Q: The target is the mitomycin resistance protein, with this sequence: MSSPDRRDDTTGQTDLLELANVGPAVARHLARVGITRTGQLAGLDPVELYDRLCALDGRRYDPCLLDTFMSAVEQADGGPARPWWDYTAGRKRLLSERVR

The starting design is this minibinder: SKEIRELFWSLYEGVDSEDFLDGVNEEEIKRIQDAFYREIKDIPGDVEEIARVLRRFVRRHPEVKNEEILARLVLKILYIKYGEEELKEIIKRL

Co-folded model of the target and the binder:
Amino acid sequence: MSSPDRRDDTTGQTDLLELANVGPAVARHLARVGITRTGQLAGLDPVELYDRLCALDGRRYDPCLLDTFMSAVEQADGGPARPWWDYTAGRKRLLSERVR
Amino acid sequence: SKEIRELFWSLYEGVDSEDFLDGVNEEEIKRIQDAFYREIKDIPGDVEEIARVLRRFVRRHPEVKNEEILARLVLKILYIKYGEEELKEIIKRL
Repeated sequence: MSSPDRRDDTTGQTDLLELANVGPAVARHLARVGITRTGQLAGLDPVELYDRLCALDGRRYDPCLLDTFMSAVEQADGGPARPWWDYTAGRKRLLSERVR
Repeated sequence: SKEIRELFWSLYEGVDSEDFLDGVNEEEIKRIQDAFYREIKDIPGDVEEIARVLRRFVRRHPEVKNEEILARLVLKILYIKYGEEELKEIIKRL
């Protein structure tokens, strides 16, 4: 059997790859937390997705990956296609508001 | 080229580090991020094409070669988008 896990793999041209910031690596991460199509992202909490991925692998991923998930969810909600580094300030501001 | 390939190999082991942007010139970081994003945003995963783009980008932006933080930034962008296996293949083709 030479086929990869095709339903959760980028080999089959998933519509996730059309999202800004989402290449093969981000698509694989999303598949591991149950997301294989853009419509599944709509209305989701990107922090929960990130936490789920980290728990699954027993490690903390680079927070830029969380910024990428934030971008992906926003795009699925009809928002803009912006690079992931545009989301870093918003993430940090949210954390700052919690501690004020 | 051999010089560019060796540069990116030397930085490869630290590519998943969280702390590469501490204390950097934010305006220069933003400029390089946006310029490189424009070059690669529509390339889904063709490592040969990405390697050609990266070589051209470094030639046009020599600061990437001369400032470690900018080289790490470009490498990080590729790592996040394409992943570890594709990044290895991209570097091999430089």

A: Every structure and outcome here is computed, so the verdicts reflect a prediction and not an assay.

Q: Can you tell me whether Ile80→Leu + Lys81→Trp, in the binder's fifth helix, improves or worsens binding?

A: It improves predicted binding and becomes the baseline. Leu80 rests on the target's Cys64 and Trp84, as isoleucine did. Trp81 keeps a backbone hydrogen bond with target Ala25 and adds packing along Asn21, Val22, Gly23 and Pro24. The binder's second helix loses some contacts, while its Tyr82 gains a backbone hydrogen bond to target Arg28. The broad indole ring plausibly drives the gain, though this step cannot separate the two substitutions.

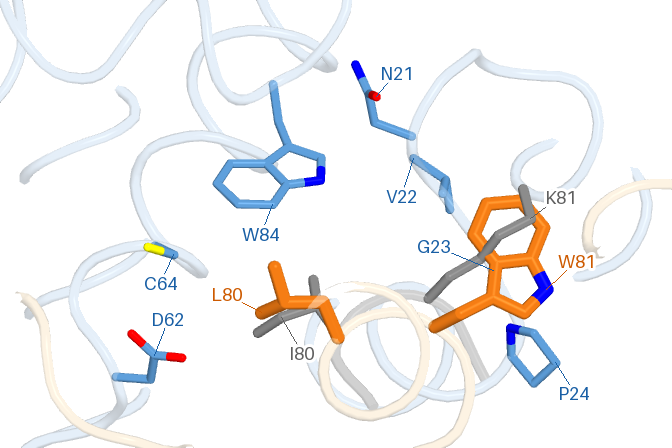
Ile80→Leu + Lys81→Trp near target Asn21 to Pro24, Cys64 and Trp84, with old side chains gray, new ones orange and target residues blue. Dashes in these pictures mark polar contacts in a single prediction; some don't hold up in repeat predictions, and the text doesn't count them.

Q: Should I be worried about Leu80→Tyr?

A: Yes, binding is predicted to worsen sharply. Tyrosine still meets the target's Cys64 and Trp84 and also reaches Leu65 and Thr68. Touching more is no help here, perhaps because a rigid ring with a hydroxyl fits this largely nonpolar patch poorly.

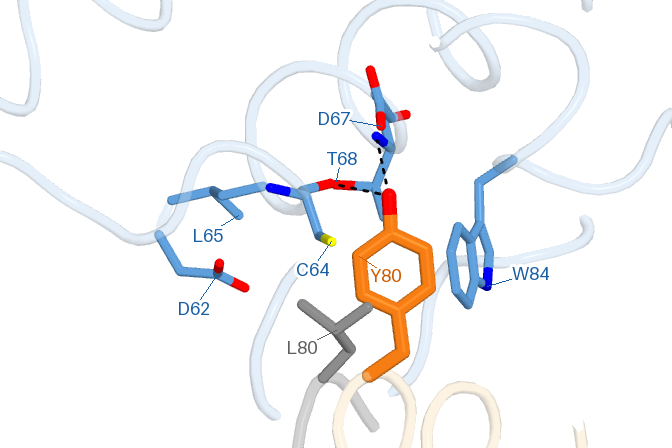
Leu80→Tyr beside target Cys64, Leu65, Thr68 and Trp84.

Q: Is the effect of Glu18→Gln on affinity positive, negative or null?

A: Negative, in the prediction. Glu18, in a binder loop, lies against target Pro63 and forms a salt bridge with Arg91. Glutamine keeps the proline contact but loses the bridge. The side chains are similar in size, so the charge probably matters.

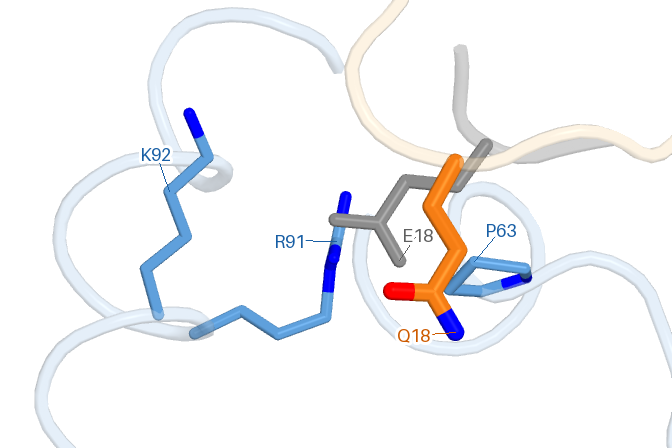
Glu18→Gln with target Pro63, Arg91 and Lys92.

Q: Which way does Lys76→Arg shift affinity?

A: Downward; affinity likely drops. In the fifth helix, Lys76 pairs with the target's Asp62 and leans on Trp84. Arginine stays on the tryptophan but loses the salt bridge despite its positive charge, which suggests that reach and shape count too.

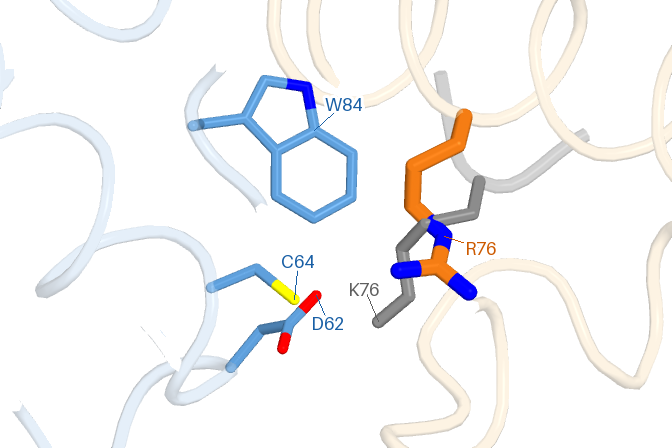
Lys76→Arg near target Asp62, Cys64 and Trp84.

Q: Would the binder bind better or worse after Val15→Asn + Lys76→Tyr?

A: Much worse, apparently, and the complex can no longer be modelled reliably. The binder's loop residue Val15 only grazed target Asp62, whereas Lys76 formed a salt bridge with it. Tyrosine cannot supply that charge, a likely cause, though the asparagine may contribute.

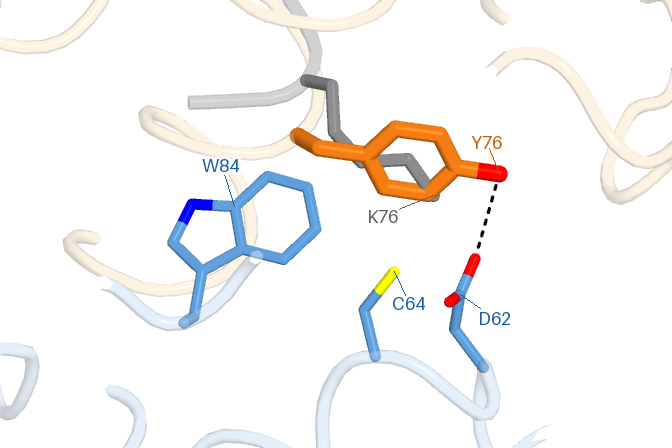
Lys76→Tyr with target Asp62, Cys64 and Trp84.

Q: Does Asp16→Gln + Glu18→Ile improve or worsen binding?

A: It worsens predicted binding. Gln16 settles against the target's Asp62, which aspartate only brushed. Ile18, however, loses the bridge to target Arg91 and makes just faint contact with Pro63 and Cys64. That fits a need for an acid at 18, although either substitution could be costly.

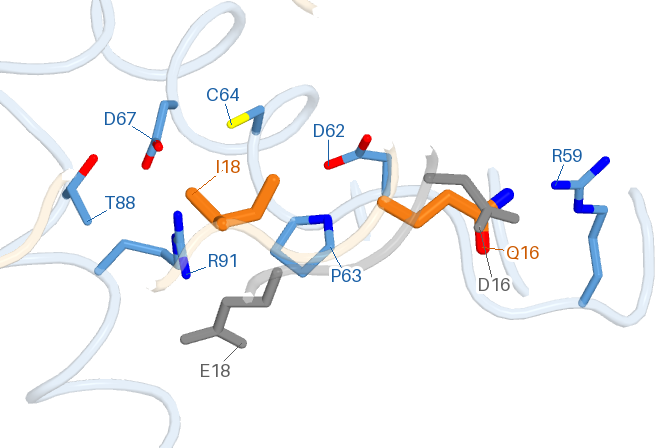
Asp16→Gln + Glu18→Ile near target Asp62, Pro63, Cys64 and Arg91.

Q: Is Glu18→Gln + Lys76→Glu cause for concern?

A: Yes, predicted binding falls steeply. Gln18 gives up the target's Arg91 and Pro63, and Glu76 puts a negative charge beside Asp62, where lysine offered a positive one. Some packing appears elsewhere, but it seems unable to offset two lost salt bridges and a likely repulsion.

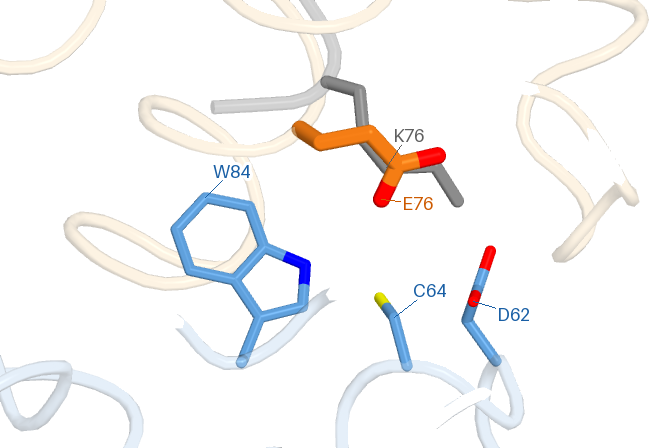
Lys76→Glu beside target Asp62, Cys64 and Trp84.

Q: What is the effect of Asp34→Asn + Leu80→Phe on affinity?

A: The predicted effect is strongly negative. In the second helix, position 34 loses its marginal contact with target Trp85. Phe80 keeps the target's Cys64 and Trp84 and adds Leu65. It echoes the tyrosine result without a hydroxyl, pointing to ring bulk, though phenylalanine is not tested alone.

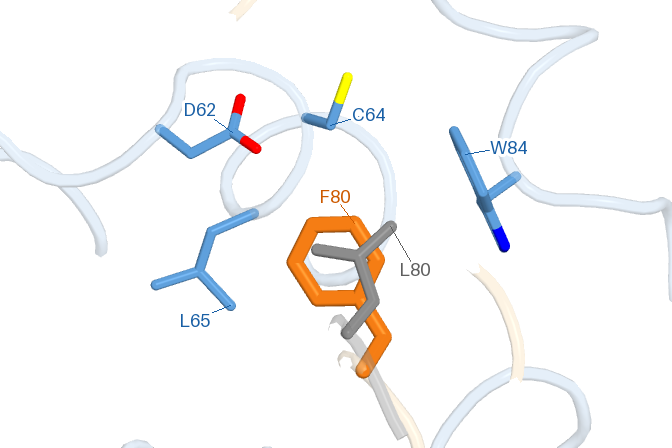
Leu80→Phe with target Cys64, Leu65 and Trp84.

Q: In which direction does Tyr79→Trp + Leu80→Phe move affinity?

A: Far downward, by prediction, with no dependable docked structure. In the baseline, binder Tyr79 hardly meets target Asp62, while Leu80 sits on Cys64 and Trp84. Enlarging two neighbors may crowd this part of the helix, but there are no trustworthy new contacts to confirm it.

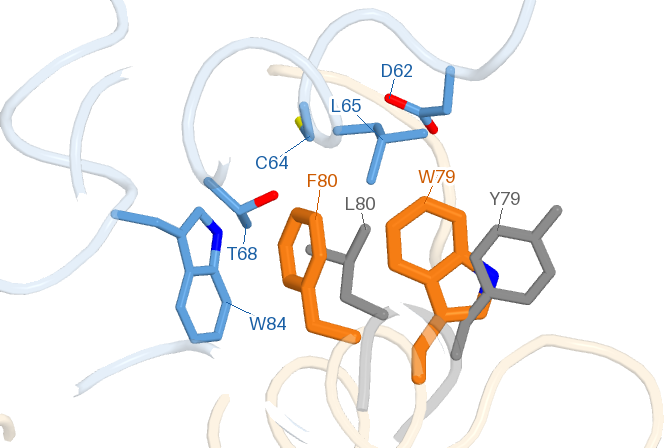
Tyr79→Trp + Leu80→Phe near target Asp62, Cys64, Leu65 and Trp84.

Q: Is binding better or worse with Asp16→Tyr + Glu86→Met?

A: Worse, according to the prediction. Position 16 only skims the target's Asp62 before and after, and binder position 86, in the sixth helix, has no stable partner either way. The contacts leave this decline unexplained.

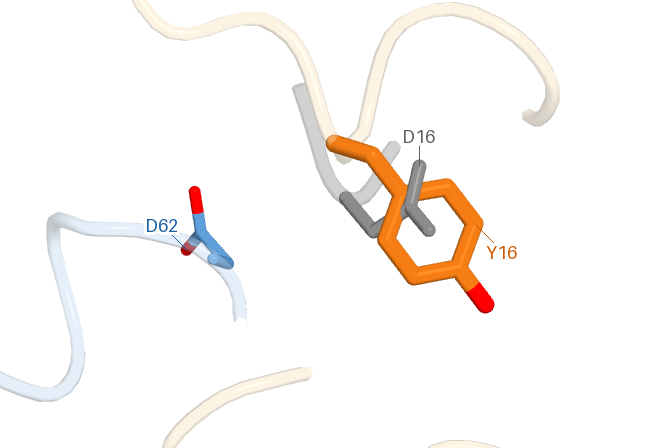
Asp16→Tyr beside target Asp62.

Q: Can you tell me whether Ile29→Phe + Trp81→Lys helps or hurts?

A: It is predicted to hurt badly. Binder position 29, in the second helix, makes no lasting contact in either form. Restoring lysine at 81 trades the packing along target Asn21 to Pro24, and the hydrogen bond with Ala25, for glancing contacts. That supports the value of tryptophan, although Phe29 might also disturb the binder's fold.

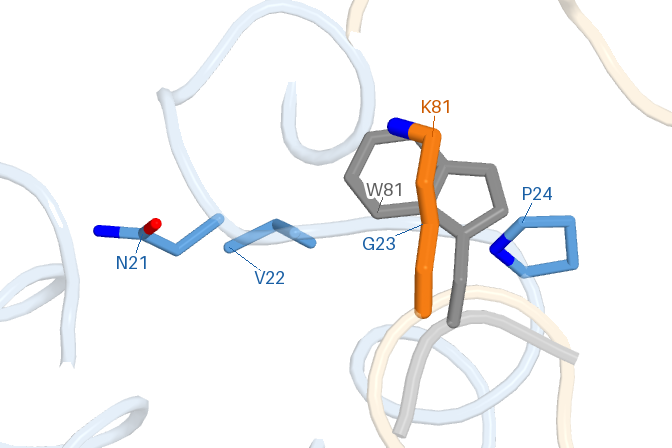
Trp81→Lys against target Asn21, Val22, Gly23 and Pro24.

Q: Should Gly83→Ala + Glu86→Tyr worry me?

A: Yes, predicted binding is far poorer, and the binder's placement becomes uncertain. Its Gly83 lies in the loop between the fifth and sixth helices, just touching target Ala25, and Glu86 has no regular partner. Glycine may allow a turn that alanine strains, but that is conjecture.

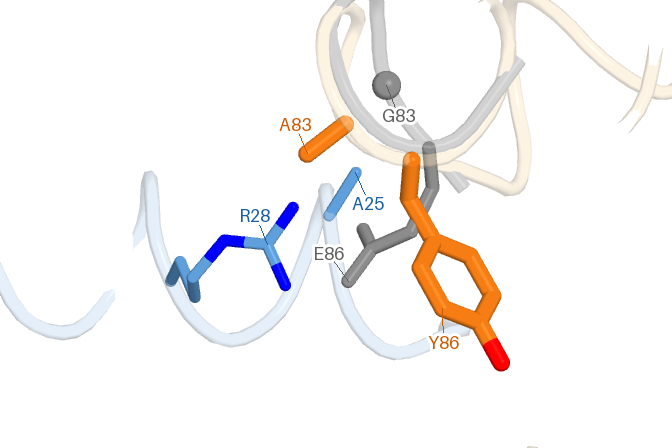
Gly83→Ala + Glu86→Tyr laid onto the baseline's pose, near target Ala25 and Arg28.

Q: Is Asp16→Ser positive, negative or null for affinity?

A: Negative, as modelled. Serine touches target Asp62 as lightly as aspartate does, and binder Glu84 even gains a salt bridge with target Arg59. The contacts don't account for the loss. Since every variant replacing Asp16 falls behind, it may help shape the binder's loop.

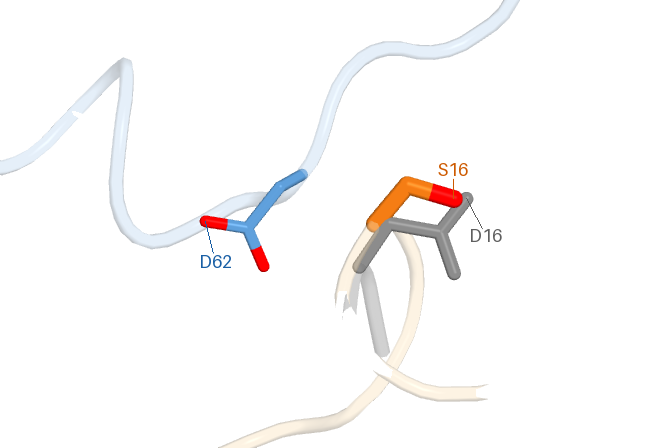
Asp16→Ser next to target Asp62.

Q: Predict the direction in which Glu18→Asp shifts affinity.

A: Upward; affinity likely rises, and this becomes the baseline. Aspartate keeps the target's Pro63 and Arg91 and adds a salt bridge with Lys92. Binder Leu21 also comes to rest on target Trp84, and binder Lys76 on Cys64. The shorter acid seems better placed to engage both basic residues.

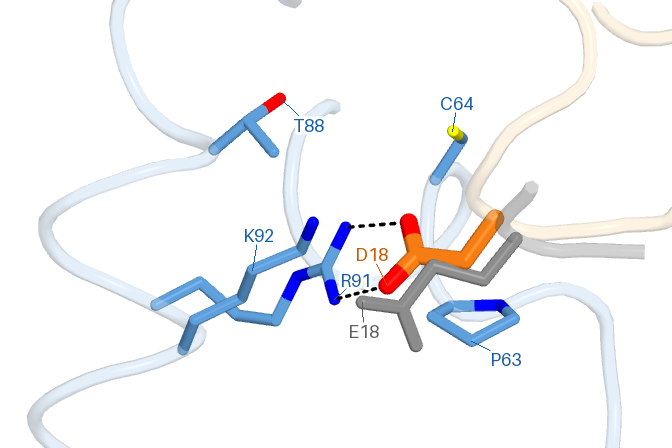
Glu18→Asp with target Pro63, Arg91 and Lys92.

Q: Would the binder do better or worse after Asp18→Trp + Leu80→Phe?

A: Far worse in the prediction, which finds no convincing arrangement of the pair. Tryptophan cannot replace the salt bridges to target Arg91 and Lys92, and phenylalanine again puts a ring where leucine meets Cys64 and Trp84. Both are plausible liabilities.

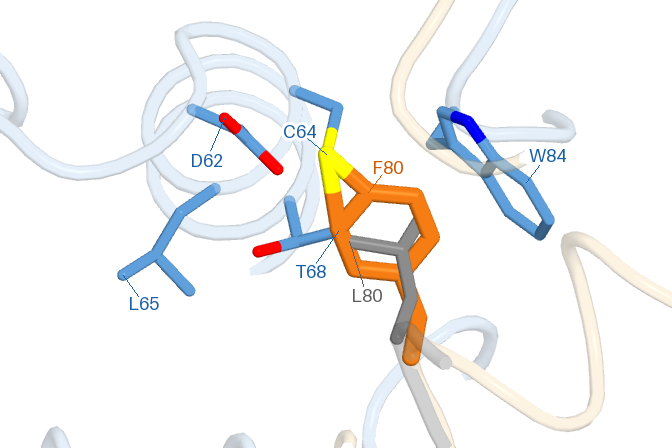
Leu80→Phe near target Cys64, Leu65, Thr68 and Trp84.

Q: Does Leu21→Phe + Trp81→Met strengthen or weaken binding?

A: It weakens predicted binding greatly. In the binder's loop, Phe21 keeps target Trp84 and adds Trp85. Met81 retains the backbone bond with target Ala25 but packs only against Gly23, leaving most of the indole's footprint uncovered. This step cannot divide the blame.

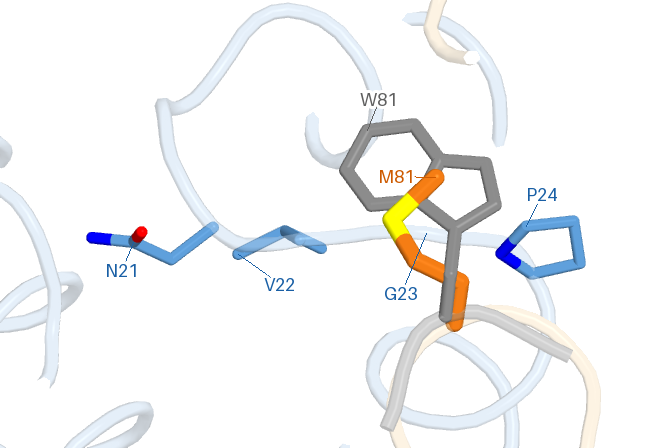
Trp81→Met beside target Asn21, Val22, Gly23 and Pro24.

Q: Need I worry about Leu21→Phe alone?

A: Yes, it too is predicted to bind far worse, so the previous loss need not come from methionine. Both side chains lie against target Trp84, and the contacts show no clear cause. The stiffer, larger ring may fit poorly between the loop and the target.

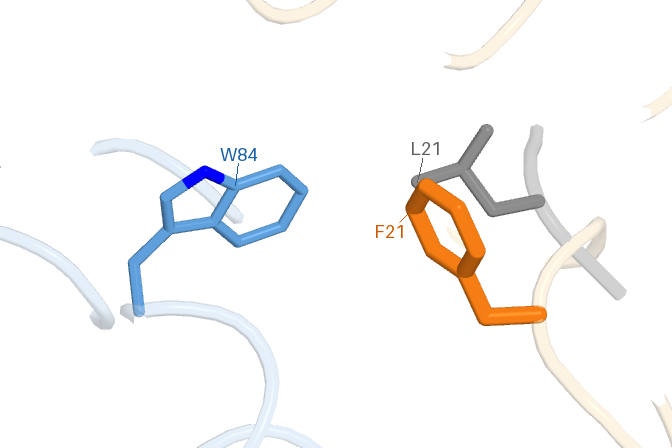
Leu21→Phe at target Trp84, with the old binder laid onto the new pose.

Q: Is the effect of Gln33→Leu + Tyr79→Lys positive, negative or null?

A: Positive in the prediction, making this the baseline. Leu33, in the second helix, keeps the contact with target Trp85 using a nonpolar side chain, which should suit the indole. Lys79 turns simple packing on target Asp62 into a salt bridge. Binder Asp18 leaves target Pro63 but gains a backbone hydrogen bond to Lys92, and binder Leu21 reaches Thr88. The pair wins even with binder Asp16 now near the like-charged Asp62, though neither substitution can take sole credit.

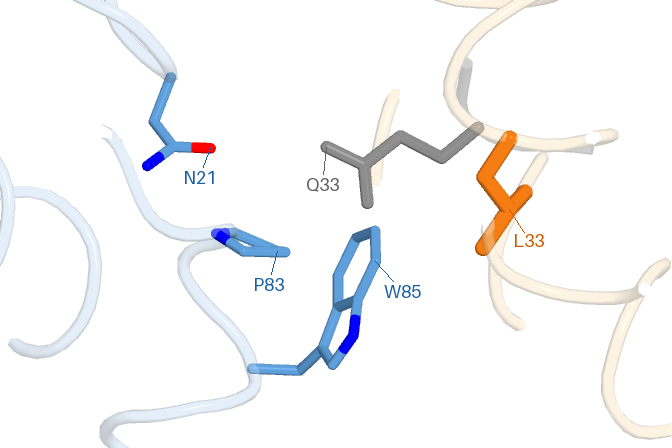
Gln33→Leu near target Asn21, Pro83 and Trp85.

Q: Which way does Glu48→Lys + Val58→Ile shift affinity?

A: Neither way; affinity is likely about the same, and the baseline stays. Both positions lie in the binder's third helix and make no consistent contact with the target before or after, which probably explains why even a charge reversal is tolerated.

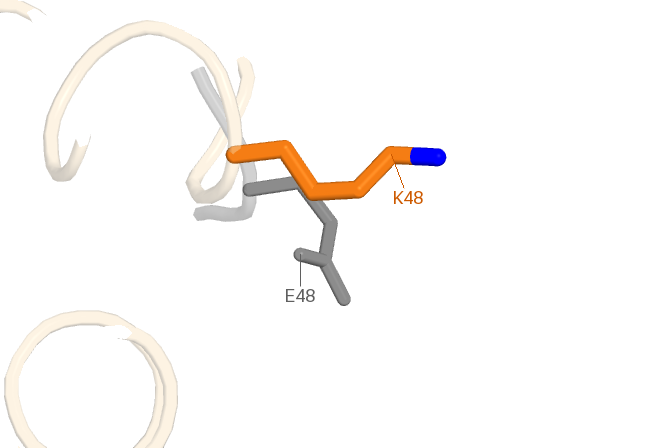
Glu48→Lys, with no target residue close enough to be drawn.

Q: Which design comes out best overall?

A: The one carrying Glu18→Asp + Gln33→Leu + Tyr79→Lys + Ile80→Leu + Lys81→Trp, which is predicted to bind far better than the start, with a confidently modelled interface.

Its sequence is: SKEIRELFWSLYEGVDSDDFLDGVNEEEIKRILDAFYREIKDIPGDVEEIARVLRRFVRRHPEVKNEEILARLVLKILKLWYGEEELKEIIKRL

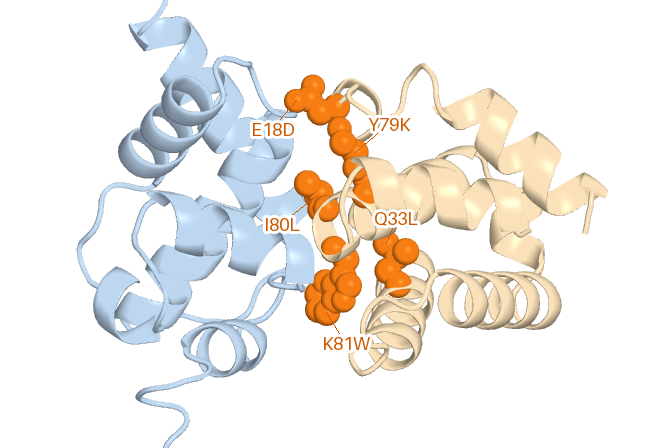
The whole final complex, with the target pale blue, the binder pale orange and the side chains that differ from the start as orange spheres.

Q: What does this target want from a binder?

A: The predictions favor well-fitted nonpolar side chains flanked by matching charges. The target's Trp84 and Trp85 form a central patch, covered by binder residues including Leu21, Leu33, Tyr37, Leu73 and Ile77. Binder Leu80 spans target Cys64, Leu65 and Trp84, while position 81 does best with a broad tryptophan lying along target Asn21 to Pro24.

Around this core, the predictions favor a short acid at binder position 18 for target Arg91 and Lys92, and lysines at 76 and 79 for target Asp62.

They argue against aromatic rings at binder positions 21 and 80, removing the charge at 18, and replacing Lys76, even with arginine. Asp16 is also best kept, for reasons the contacts don't reveal. Extra contacts alone are a poor guide, since several variants touch more of the target and are still predicted to bind worse.